Client: A glutamate on a helix of my target, a nitroreductase family protein from Parabasalia, faces both a lysine and an aspartate of my antibody Fv.

Target: MDVLLKRRSVRMFDPNFNIPREDLEKIMTAAQNYPCSYGRQEVDFVVCTNKELLQNLSDQLHHNIPEFEHYLDNRIAELHVKQTIWCDATCVVFLVSNKTKNFHADSKEMNMGEAGMSVIAAAEALGYNTLPVLMPANPAASEFTAKALNIPKEDLGLSIALGKALPEWKDHLQEKEIKSNVKYIE

Starting Fv: VH: EVQLQQSGPELVKPGASVKISCKASGYDFDGSSTNWVKQSHGKSLEWIGDILPFDDIISYNQKFKARATLTVDKSSSTAYMELRSLTSEDSAVYYCVKDYYNFKANRVEDVWGTGTTVTVSS VL: DIVMTQSPASLAVSLGQRATISCRASKSVEFDRFNFLHWYQQKPGQPPKLLIYLGSNLQSGVPVRFSGSGSGTDFTLNIHPVEEEDVATYYCQHVYRPPKTFGSGTKLEIK

Backbone model:
């Protein structure tokens, strides 16, 4: 219960913290059990722990996309992160559409959300922090991301940063405002 | 062209709350931070906190955290600061300040609002 | 909290001379080659105006007689030559991390 109630996205990761491979395997095994339409498992996962690749890709997106430049510079000013797209996270899970399941009632975005939340829930349950990030799949960014990962750009979806928050991140935690409503029909 | 228009002067009683508005025009509201700064008469400036809308990042000076709330309304490009449990020591001018950074262009923009005078009577 | 110590508290300078204002941070405000320190000018009845950003960068529209230097913990604002319109109070501020504190100010007057 606490994972769902207390989880907040983290934007200040410890750049020197590496998730043990054993824990990454547990997280990914759990994530592969995400709910999906008709059991087709239309989302694959690319787990990147290559810090140099992540830094280079982050720099490409940051400095070659004018609207990203401004937003990410202000993120630096506020948070002092060097890897700006994933906020210094040392592990990123990229969700990738697999094309073997292309037929009626396309649920790709729903499956991406469900798979992404499964990664988040599994990582948080093991005591790690997460940040979902869409910027690398934006139309302006997808060519750079596709090239860096060697994946067709049309297959790219949500990415999830994984790691441990720096202690200073607690200074930015706020109570979540609940805006959605619940209606019971009995 | 870039302007920050703040709400007008407030005269309030001790123990009350005040909510100050800061309406932005002429720039990208979501991509820049809004800071709030207090200046008591004849004294230096005190930073209260800031908010960066596109990341939902809020930071507070611990001195004010228990009594201050920063919010934004993105649809109207308006930032708000609420300060609760006012005392005479809260009588001051309150500024909103927009900060914008572009390191590649070696450019920083820092725009101050018109100021809102808050007077806490007796 | 990073404490900003600004000196002198007041300064009287003849027209055409150099005014030098010092600002010291209790901890380094440098991150990844950036010095997160700003200098402001405030005239009576007005909000502060940014002069120098990130330690040494001159803000657009600010006269070249203003300059900033220093790094890490020690920063200096120089005004040379001083003109009548420079009569104001000057503040440094670190913007390194919360709280983003200001110096106590330096009041510049013409002798």
């Amino acid at each position: 219960m606490d994972v769902l109630l207390k989880r907040r996205s983290v934007r200040m990761f410890d750049p020197n913290f590496n998730i043990p491979r054993e824990d990454l395997e547990k997280i990914m095994t759990a994530a592969q059990n995400y709910p999906c339409s008709y059991g087709r498992q239309e989302v694959d996962f690319v787990v990147c722990t290559n810090k140099e690749l992540l830094q280079n890709l982050s720099d490409q997106l940051h400095h070659n996309i004018p609207e990203f430049e401004h937003y990410l510079d202000n993120r630096i000013a506020e948070l002092h992160v060097k890897q700006t797209i994933w906020c210094d996270a040392t592990c990123v899970v990229f969700l990738v559409s697999n094309k073997t399941k292309n037929f009626h009632a396309d649920s790709k975005e729903m499956n991406m959300g469900e798979a992404g939340m499964s990664v988040i829930a599994a990582a948080e349950a093991l005591g790690y922090n997460t940040l979902p990030v869409l910027m690398p799949a934006n139309p302006a960014a997808s060519e750079f991301t596709a090239k860096a990962l060697n994946i067709p750009k049309e297959d790219l979806g949500l990415s999830i940063a994984l790691g441990k928050a720096l202690p200073e991140w607690k200074d930015h935690l706020q109570e979540k405002e609940i805006k959605s409503n619940v209606k019971y029909i009995e | 062209e870039v302007q920050l228009q703040q709400s007008g002067p407030e005269l309030v009683k001790p123990g009350a709350s005040v909510k100050i508005s800061c309406k932005a025009s002429g720039y990208d509201f979501d991509g820049s931070s809004t800071n709030w700064v207090k200046q008591s008469h004849g004294k230096s400036l005190e930073w209260i906190g800031d908010i960066l809308p596109f990341d939902d990042i809020i930071s507070y000076n611990q001195k004010f955290k228990a009594r201050a709330t920063l919010t934004v309304d993105k649809s109207s490009s308006t930032a708000y600061m609420e300060l609760r449990s006012l005392t005479s020591e809260d009588s001051a001018v309150y500024y909103c300040v927009k900060d914008y950074y572009n390191f590649k262009a070696n450019r920083v923009e820092d725009v101050w609002g018109t100021g809102t005078t808050v007077t806490v009577s007796s | 909290d990073i404490v900003m110590t600004q000196s002198p508290a007041s300064l009287a300078v003849s027209l055409g001379q150099r005014a030098t204002i010092s600002c010291r941070a209790s901890k380094s405000v440098e991150f990844d080659r950036f010095n997160f320190l700003h200098w402001y000018q405030q005239k009576p009845g007005q909000p502060p105006k940014l002069l120098i950003y990130l330690g040494s960068n001159l803000q657009s529209g600010v006269p070249v007689r203003f300059s900033g230097s220093g790094s890490g913990t020690d920063f200096t604002l120089n005004i040379h030559p001083v003109e009548e319109e420079d009569v104001a109070t000057y503040y440094c501020q670190h913007v390194y991390r919360p709280p983003k504190t200001f110096g106590s100010g330096t009041k510049l007057e013409i002798k």

Consultant: That is Glu78. Structures and binding effects here are computed, not measured, and may be mistaken. Numbering is sequential along each chain. Antibody residues are marked heavy or light, and the rest are the target's.

Client: Heavy Ser33 grazes Asn74 and Glu78, while heavy Tyr101 lies against Asp73, Asn74 and Ala77. What's the likely effect of heavy Ser33Lys with heavy Tyr101Thr?

Consultant: No real change in binding is predicted. The lysine forms a salt bridge with Glu78, but the threonine hardly reaches Asp73, so gain and loss may cancel.

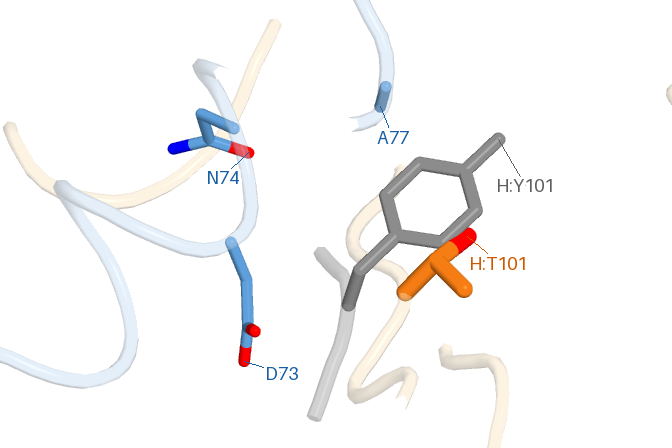
Heavy Tyr101Thr near Asp73, Asn74 and Ala77, with the old side chain gray, the new one orange and the target's residues blue. Throughout, dashed lines are the polar contacts of just the one model drawn; the text counts only contacts that most of the models share.

Client: Heavy Phe103 rests on Asp73 and Ile76, and light Lys100 salt-bridges Glu78. Are heavy Phe103Tyr and light Lys100His worth it?

Consultant: Not for binding; no change is expected. The tyrosine adds contact with His63, perhaps offsetting the salt bridge that the histidine gives up.

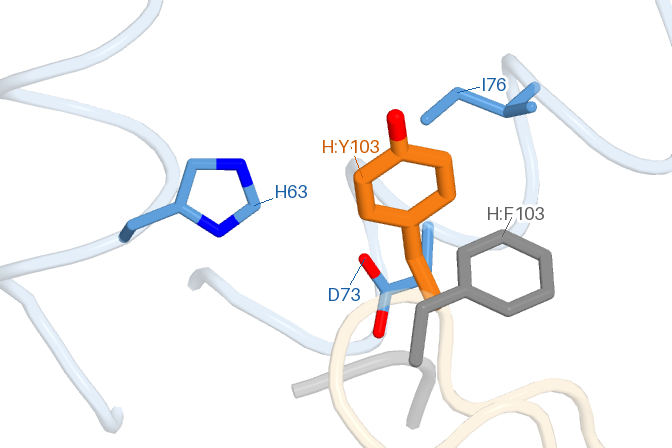
Heavy Phe103Tyr beside His63, Asp73 and Ile76.

Client: Back to heavy Ser33, at the fringe of Glu78. Does heavy Ser33Asn make the antibody stick better?

Consultant: No, predicted binding stays roughly where it was. Asparagine hydrogen-bonds to Glu78, but heavy Leu52 and heavy Tyr101 lose contact with Asn74, possibly an even trade.

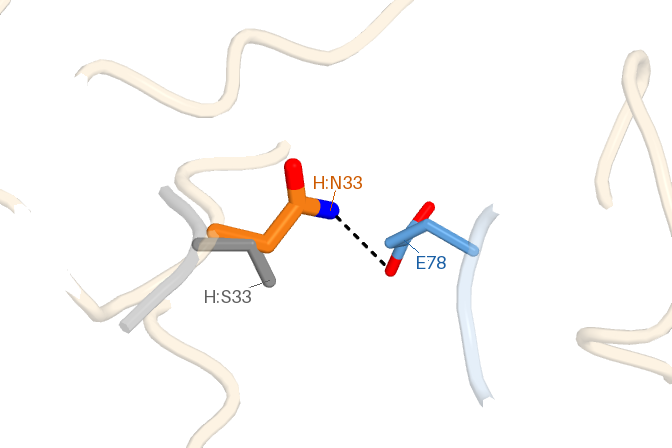
Heavy Ser33Asn beside Glu78.

Client: Heavy Asp30 skims Tyr71, and heavy Asp55 salt-bridges Arg11 and Arg75. Would heavy Asp30Thr with heavy Asp55Lys strengthen the grip?

Consultant: No, the modelled grip weakens. The threonine stays peripheral, while the lysine loses the salt bridges and puts positive charge near Arg11. That reversal is the likelier cause, though it isn't tested alone.

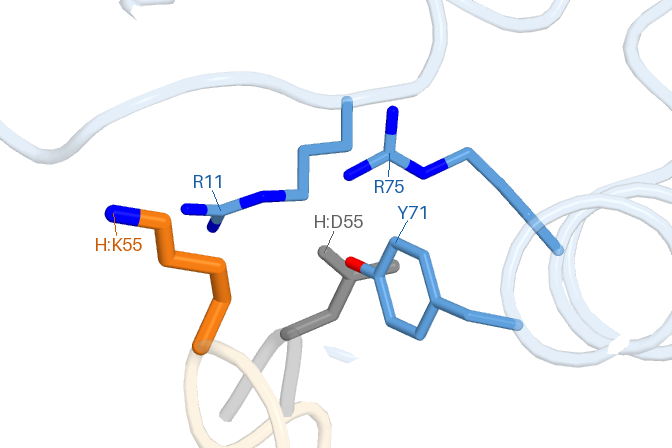
Heavy Asp55Lys with Arg11, Tyr71 and Arg75.

Client: Heavy Ser59 hydrogen-bonds to His172. Is heavy Ser59Thr neutral when paired with heavy Ser33Asn near Glu78?

Consultant: Yes, it is predicted to be neutral. Threonine keeps the His172 bond, presumably through the same hydroxyl chemistry, and asparagine again bonds to Glu78.

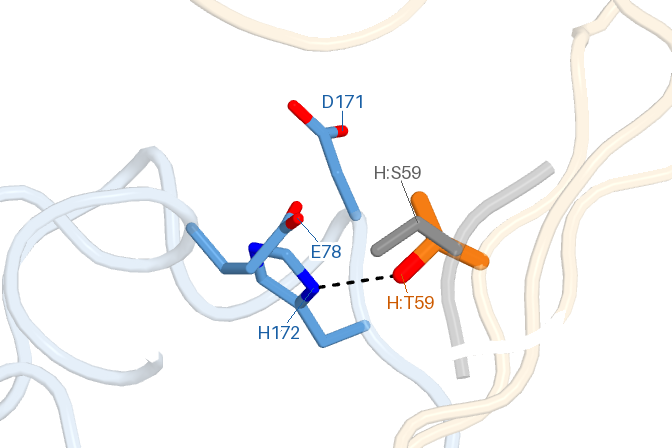
Heavy Ser59Thr with Glu78, Asp171 and His172.

Client: Heavy Phe54 leans on Tyr71, and light Tyr96 on His80. What should I expect from heavy Phe54Met with light Tyr96Leu?

Consultant: A loss in binding is expected. Both replacements keep their partners, though heavy Asp28 loses its hydrogen bond to Tyr71. Giving up an aromatic ring may matter, but this round can't say which.

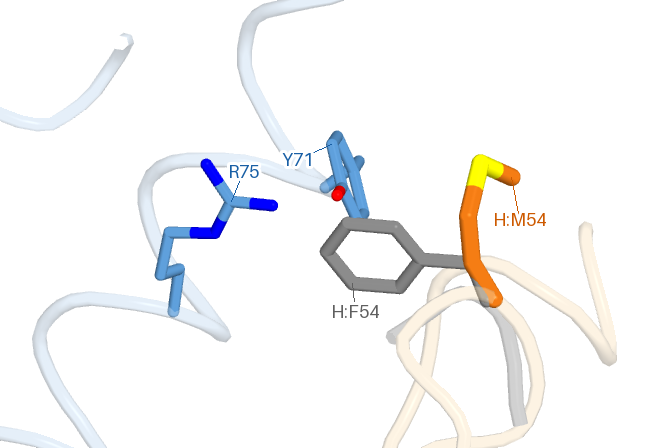
Heavy Phe54Met near Tyr71 and Arg75.

Client: Heavy Ile58 touches Gln174 and makes a backbone hydrogen bond to His172. Is heavy Ile58Val worthwhile?

Consultant: Not for binding, which is expected to hold steady. Valine still meets Gln174 and loses the His172 bond, suggesting that bond contributes little.

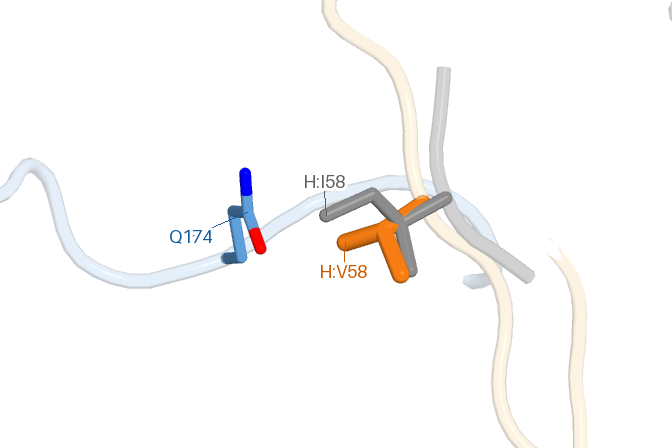
Heavy Ile58Val beside Gln174.

Client: Heavy Lys104 bonds to the His63 backbone and contacts Glu69. Does heavy Lys104Ser improve binding?

Consultant: No, computed binding is about the same. Serine hydrogen-bonds to both residues, so a long, charged side chain seems unnecessary here.

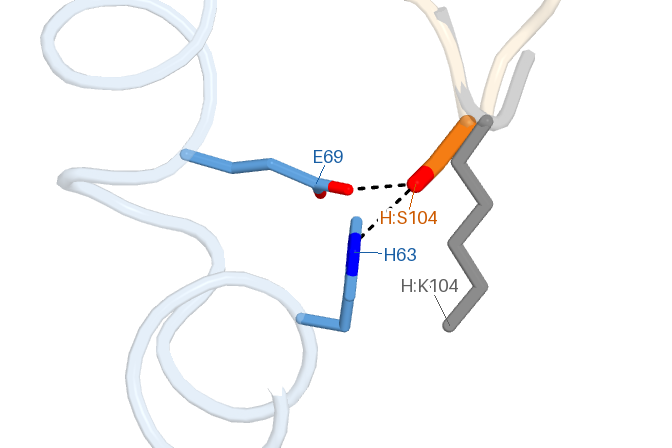
Heavy Lys104Ser with His63 and Glu69.

Client: Heavy Asn102 only brushes Glu69 and Asp73. Would heavy Asn102Arg tighten the grip, together with heavy Ser33Lys beside Glu78?

Consultant: No, the predicted grip hardly shifts. The arginine stays marginal. The lysine salt-bridges Glu78, but heavy Tyr101 slips off Asp73 and Asn74, which may cancel any benefit.

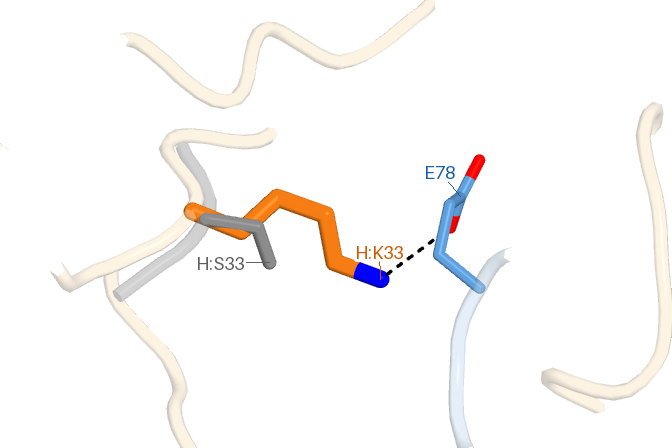
Heavy Ser33Lys beside Glu78.

Client: Light Phe31 sits against His80, Val81 and Lys82. Is light Phe31Trp a neutral change?

Consultant: No, it is predicted to be beneficial, and this design becomes the current lead. Tryptophan keeps those contacts and also reaches Ile76. Its larger ring probably buries more nonpolar surface where the helix meets the loop.

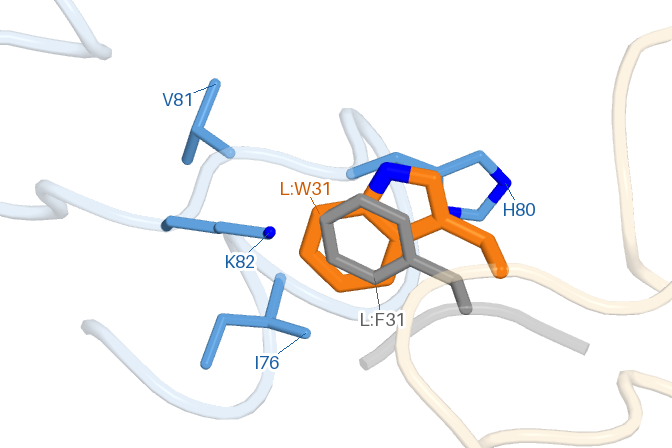
Light Phe31Trp with Ile76, His80, Val81 and Lys82.

Client: In the current lead, heavy Leu52 touches Glu78, and heavy Asn102 skirts Glu69, His70 and Asp73. What are heavy Leu52Phe and heavy Asn102Phe likely to do?

Consultant: They are predicted to do little to binding. Heavy Phe52 spreads across Asn74, Arg75 and Glu78, while heavy Phe102 stays peripheral. Heavy Tyr101 and heavy Lys104 lose contacts, perhaps balancing the gain.

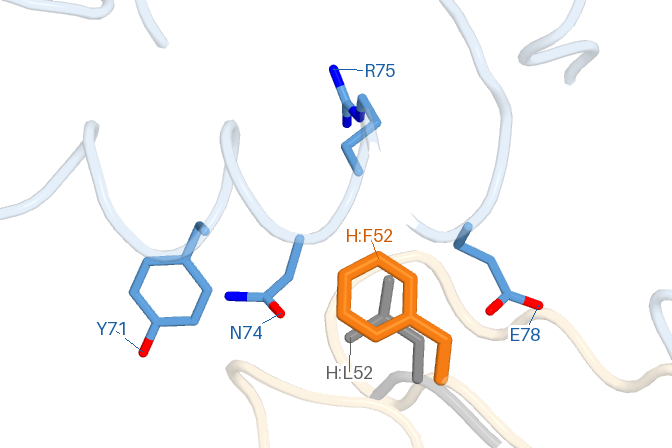
Heavy Leu52Phe with Tyr71, Asn74, Arg75 and Glu78.

Client: Heavy Ser33 now hydrogen-bonds to Glu78, as heavy Ser59 does to His172. Are heavy Ser33Thr and heavy Ser59His worth trying?

Consultant: Probably, yes. A gain in binding is predicted, and both join the current lead. Each keeps its hydrogen bond and fits more closely against the same partner. That snugness plausibly helps, though neither mutation can take sole credit.

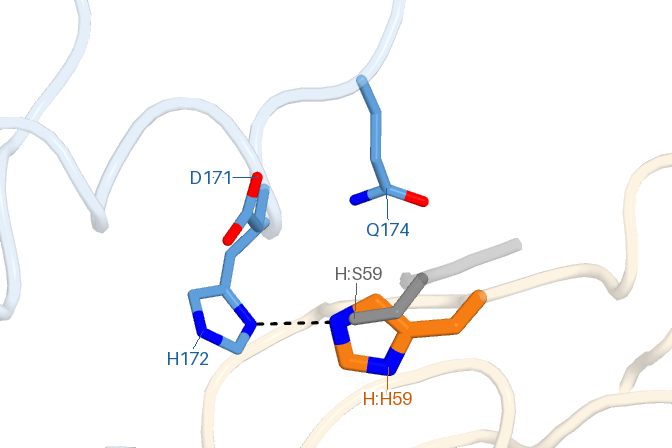
Heavy Ser59His with Asp171, His172 and Gln174.

Client: Heavy Thr33 bonds to Glu78, and heavy Tyr101 covers Ala77. Do heavy Thr33Val and heavy Tyr101Glu help the antibody stick?

Consultant: No, predicted binding is far worse. Valine touches Glu78 but has no hydroxyl to bond with. The glutamate leaves Ala77 and brings negative charge toward Asp73. Either could be costly.

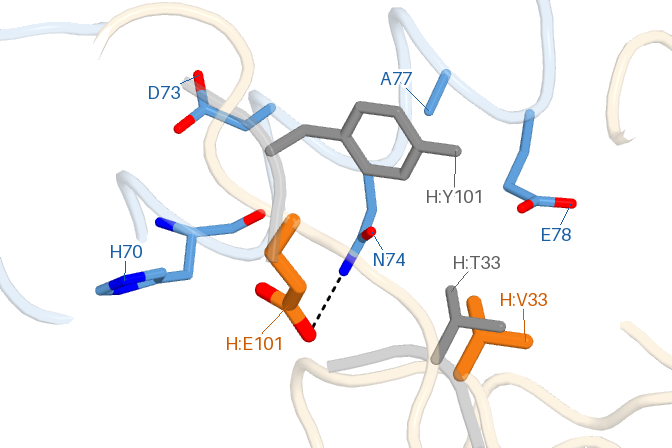
Heavy Tyr101Glu and heavy Thr33Val with His70, Asp73, Asn74, Ala77 and Glu78.

Client: Light Trp31 spans Ile76, His80, Val81 and Lys82, and light Tyr96 meets His80. Would light Trp31Tyr with light Tyr96Leu strengthen the hold?

Consultant: No, it is expected to weaken. Light Tyr31 bonds to the His80 backbone but abandons Val81 and Lys82, so ring size probably matters. Light Leu96 keeps its His80 contacts, yet both designs carrying it fall back, so it may share the blame.

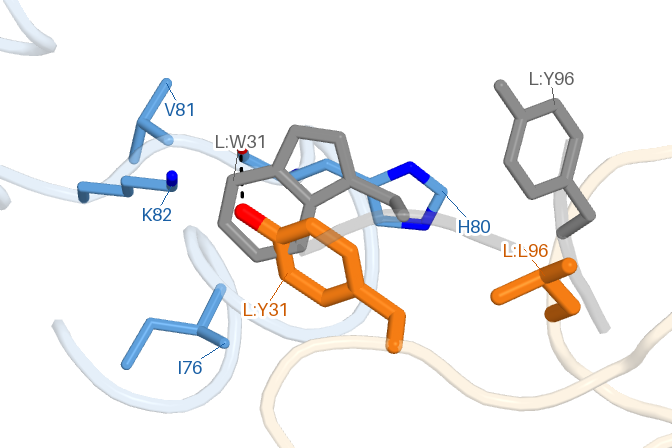
Light Trp31Tyr and light Tyr96Leu with Ile76, His80, Val81 and Lys82.

Client: Heavy Phe54 now nestles among Phe68, Tyr71, Leu72 and Met135, and heavy Ile57 touches Trp169. Is heavy Phe54Met with heavy Ile57Leu neutral?

Consultant: No, the pair is predicted to be beneficial and enters the current lead. Methionine keeps only Tyr71, and leucine shifts to Leu79, so their own contacts don't explain the gain. Neighbours may settle better: heavy Thr33 gains a backbone hydrogen bond to Asn74, and heavy Asp55 bonds to Tyr71. Heavy Phe54Met also appeared in a predicted loss, so context seems to matter.

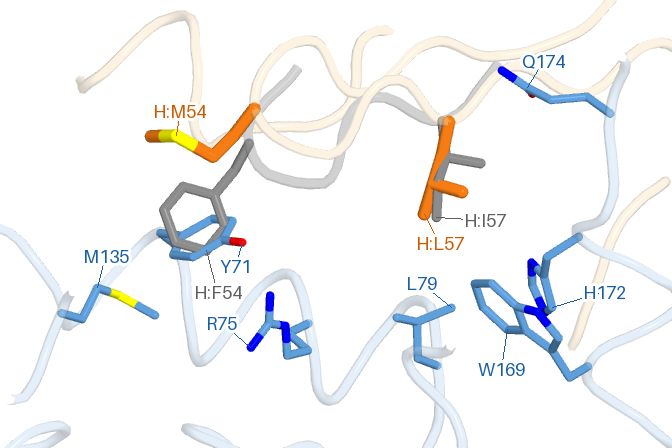
Heavy Phe54Met and heavy Ile57Leu with Tyr71, Leu79, Met135 and Trp169.

Client: Heavy Thr33 bonds to Asn74 and Glu78, and heavy Leu57 rests on Leu79. What's the likely effect of heavy Thr33Arg with heavy Leu57Phe?

Consultant: Binding is predicted to weaken. Arginine salt-bridges Glu78 but drops the Asn74 bonds. Phenylalanine adds Arg11, Trp169, His172 and Gln174, while heavy Asp55 loses its bridge to Arg75. The extra bulk may displace better interactions.

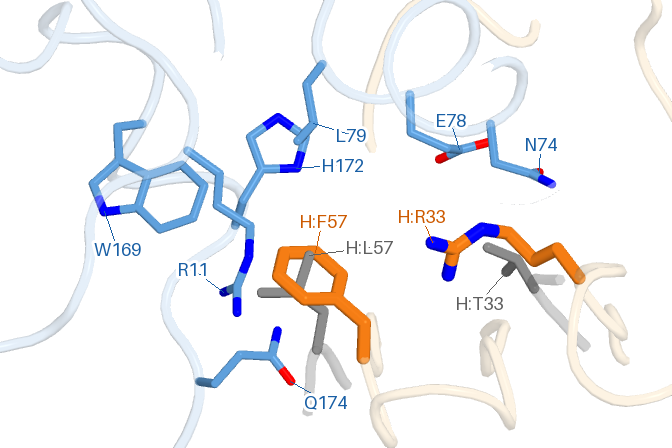
Heavy Leu57Phe and heavy Thr33Arg with Arg11, Asn74, Glu78, Leu79 and Trp169.

Client: Heavy Asn102 still just grazes Glu69 and Asp73. Is heavy Asn102Leu worth it?

Consultant: Probably not; binding is predicted to fall. Leucine presses against Glu69 and His70, while heavy Phe103 leaves Ala77 and heavy Thr33 loses its backbone bond to Asn74. Arginine and phenylalanine stayed peripheral here in neutral pairs, so pushing into this polar patch may unsettle the loop.

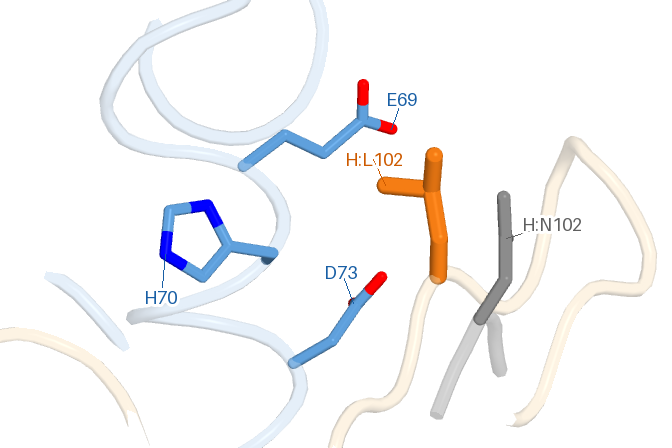
Heavy Asn102Leu with Glu69, His70 and Asp73.

Client: Which design comes out best, and what does this target want?

Consultant: The best carries light Phe31Trp with heavy Ser33Thr, Phe54Met, Ile57Leu and Ser59His. It is predicted to bind far better than the start, with a confidently modelled interface.

Final Fv: VH: EVQLQQSGPELVKPGASVKISCKASGYDFDGSTTNWVKQSHGKSLEWIGDILPMDDLIHYNQKFKARATLTVDKSSSTAYMELRSLTSEDSAVYYCVKDYYNFKANRVEDVWGTGTTVTVSS VL: DIVMTQSPASLAVSLGQRATISCRASKSVEWDRFNFLHWYQQKPGQPPKLLIYLGSNLQSGVPVRFSGSGSGTDFTLNIHPVEEEDVATYYCQHVYRPPKTFGSGTKLEIK

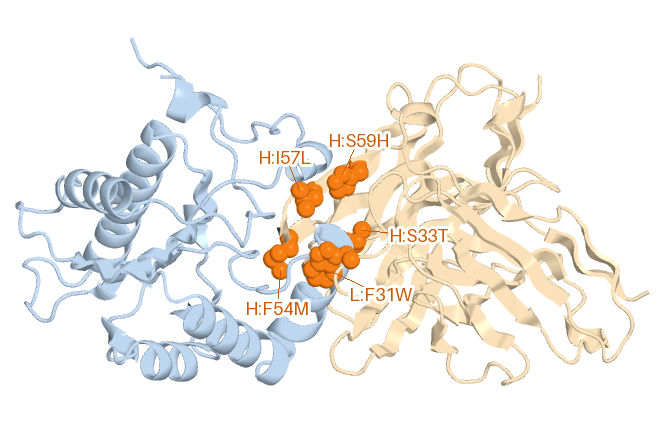
The whole final complex, with the target pale blue, the binder pale orange and side chains that differ from the start as orange spheres.

Consultant: The predictions favor a large aromatic at light 31, covering Ile76 and His80 through Lys82, which is the only gain traced to a single mutation. They also favor keeping aromatics at light 96 against His80, and at heavy 101 and 103 along the helix around Ala77.

On evidence from paired mutations, they prefer a small hydroxyl side chain at heavy 33 for Asn74 and Glu78, histidine at heavy 59 for His172, and an acid at heavy 55 for Arg11 and Arg75. Methionine at heavy 54 with leucine at heavy 57 suits Tyr71 and Leu79.

They argue against leucine at heavy 102 and, less directly, against positive charge at heavy 55, negative charge at heavy 101 and extra bulk at heavy 57. No design with a salt bridge from heavy 33 to Glu78 improves predicted binding, so an added contact is best judged alongside what its neighbours lose.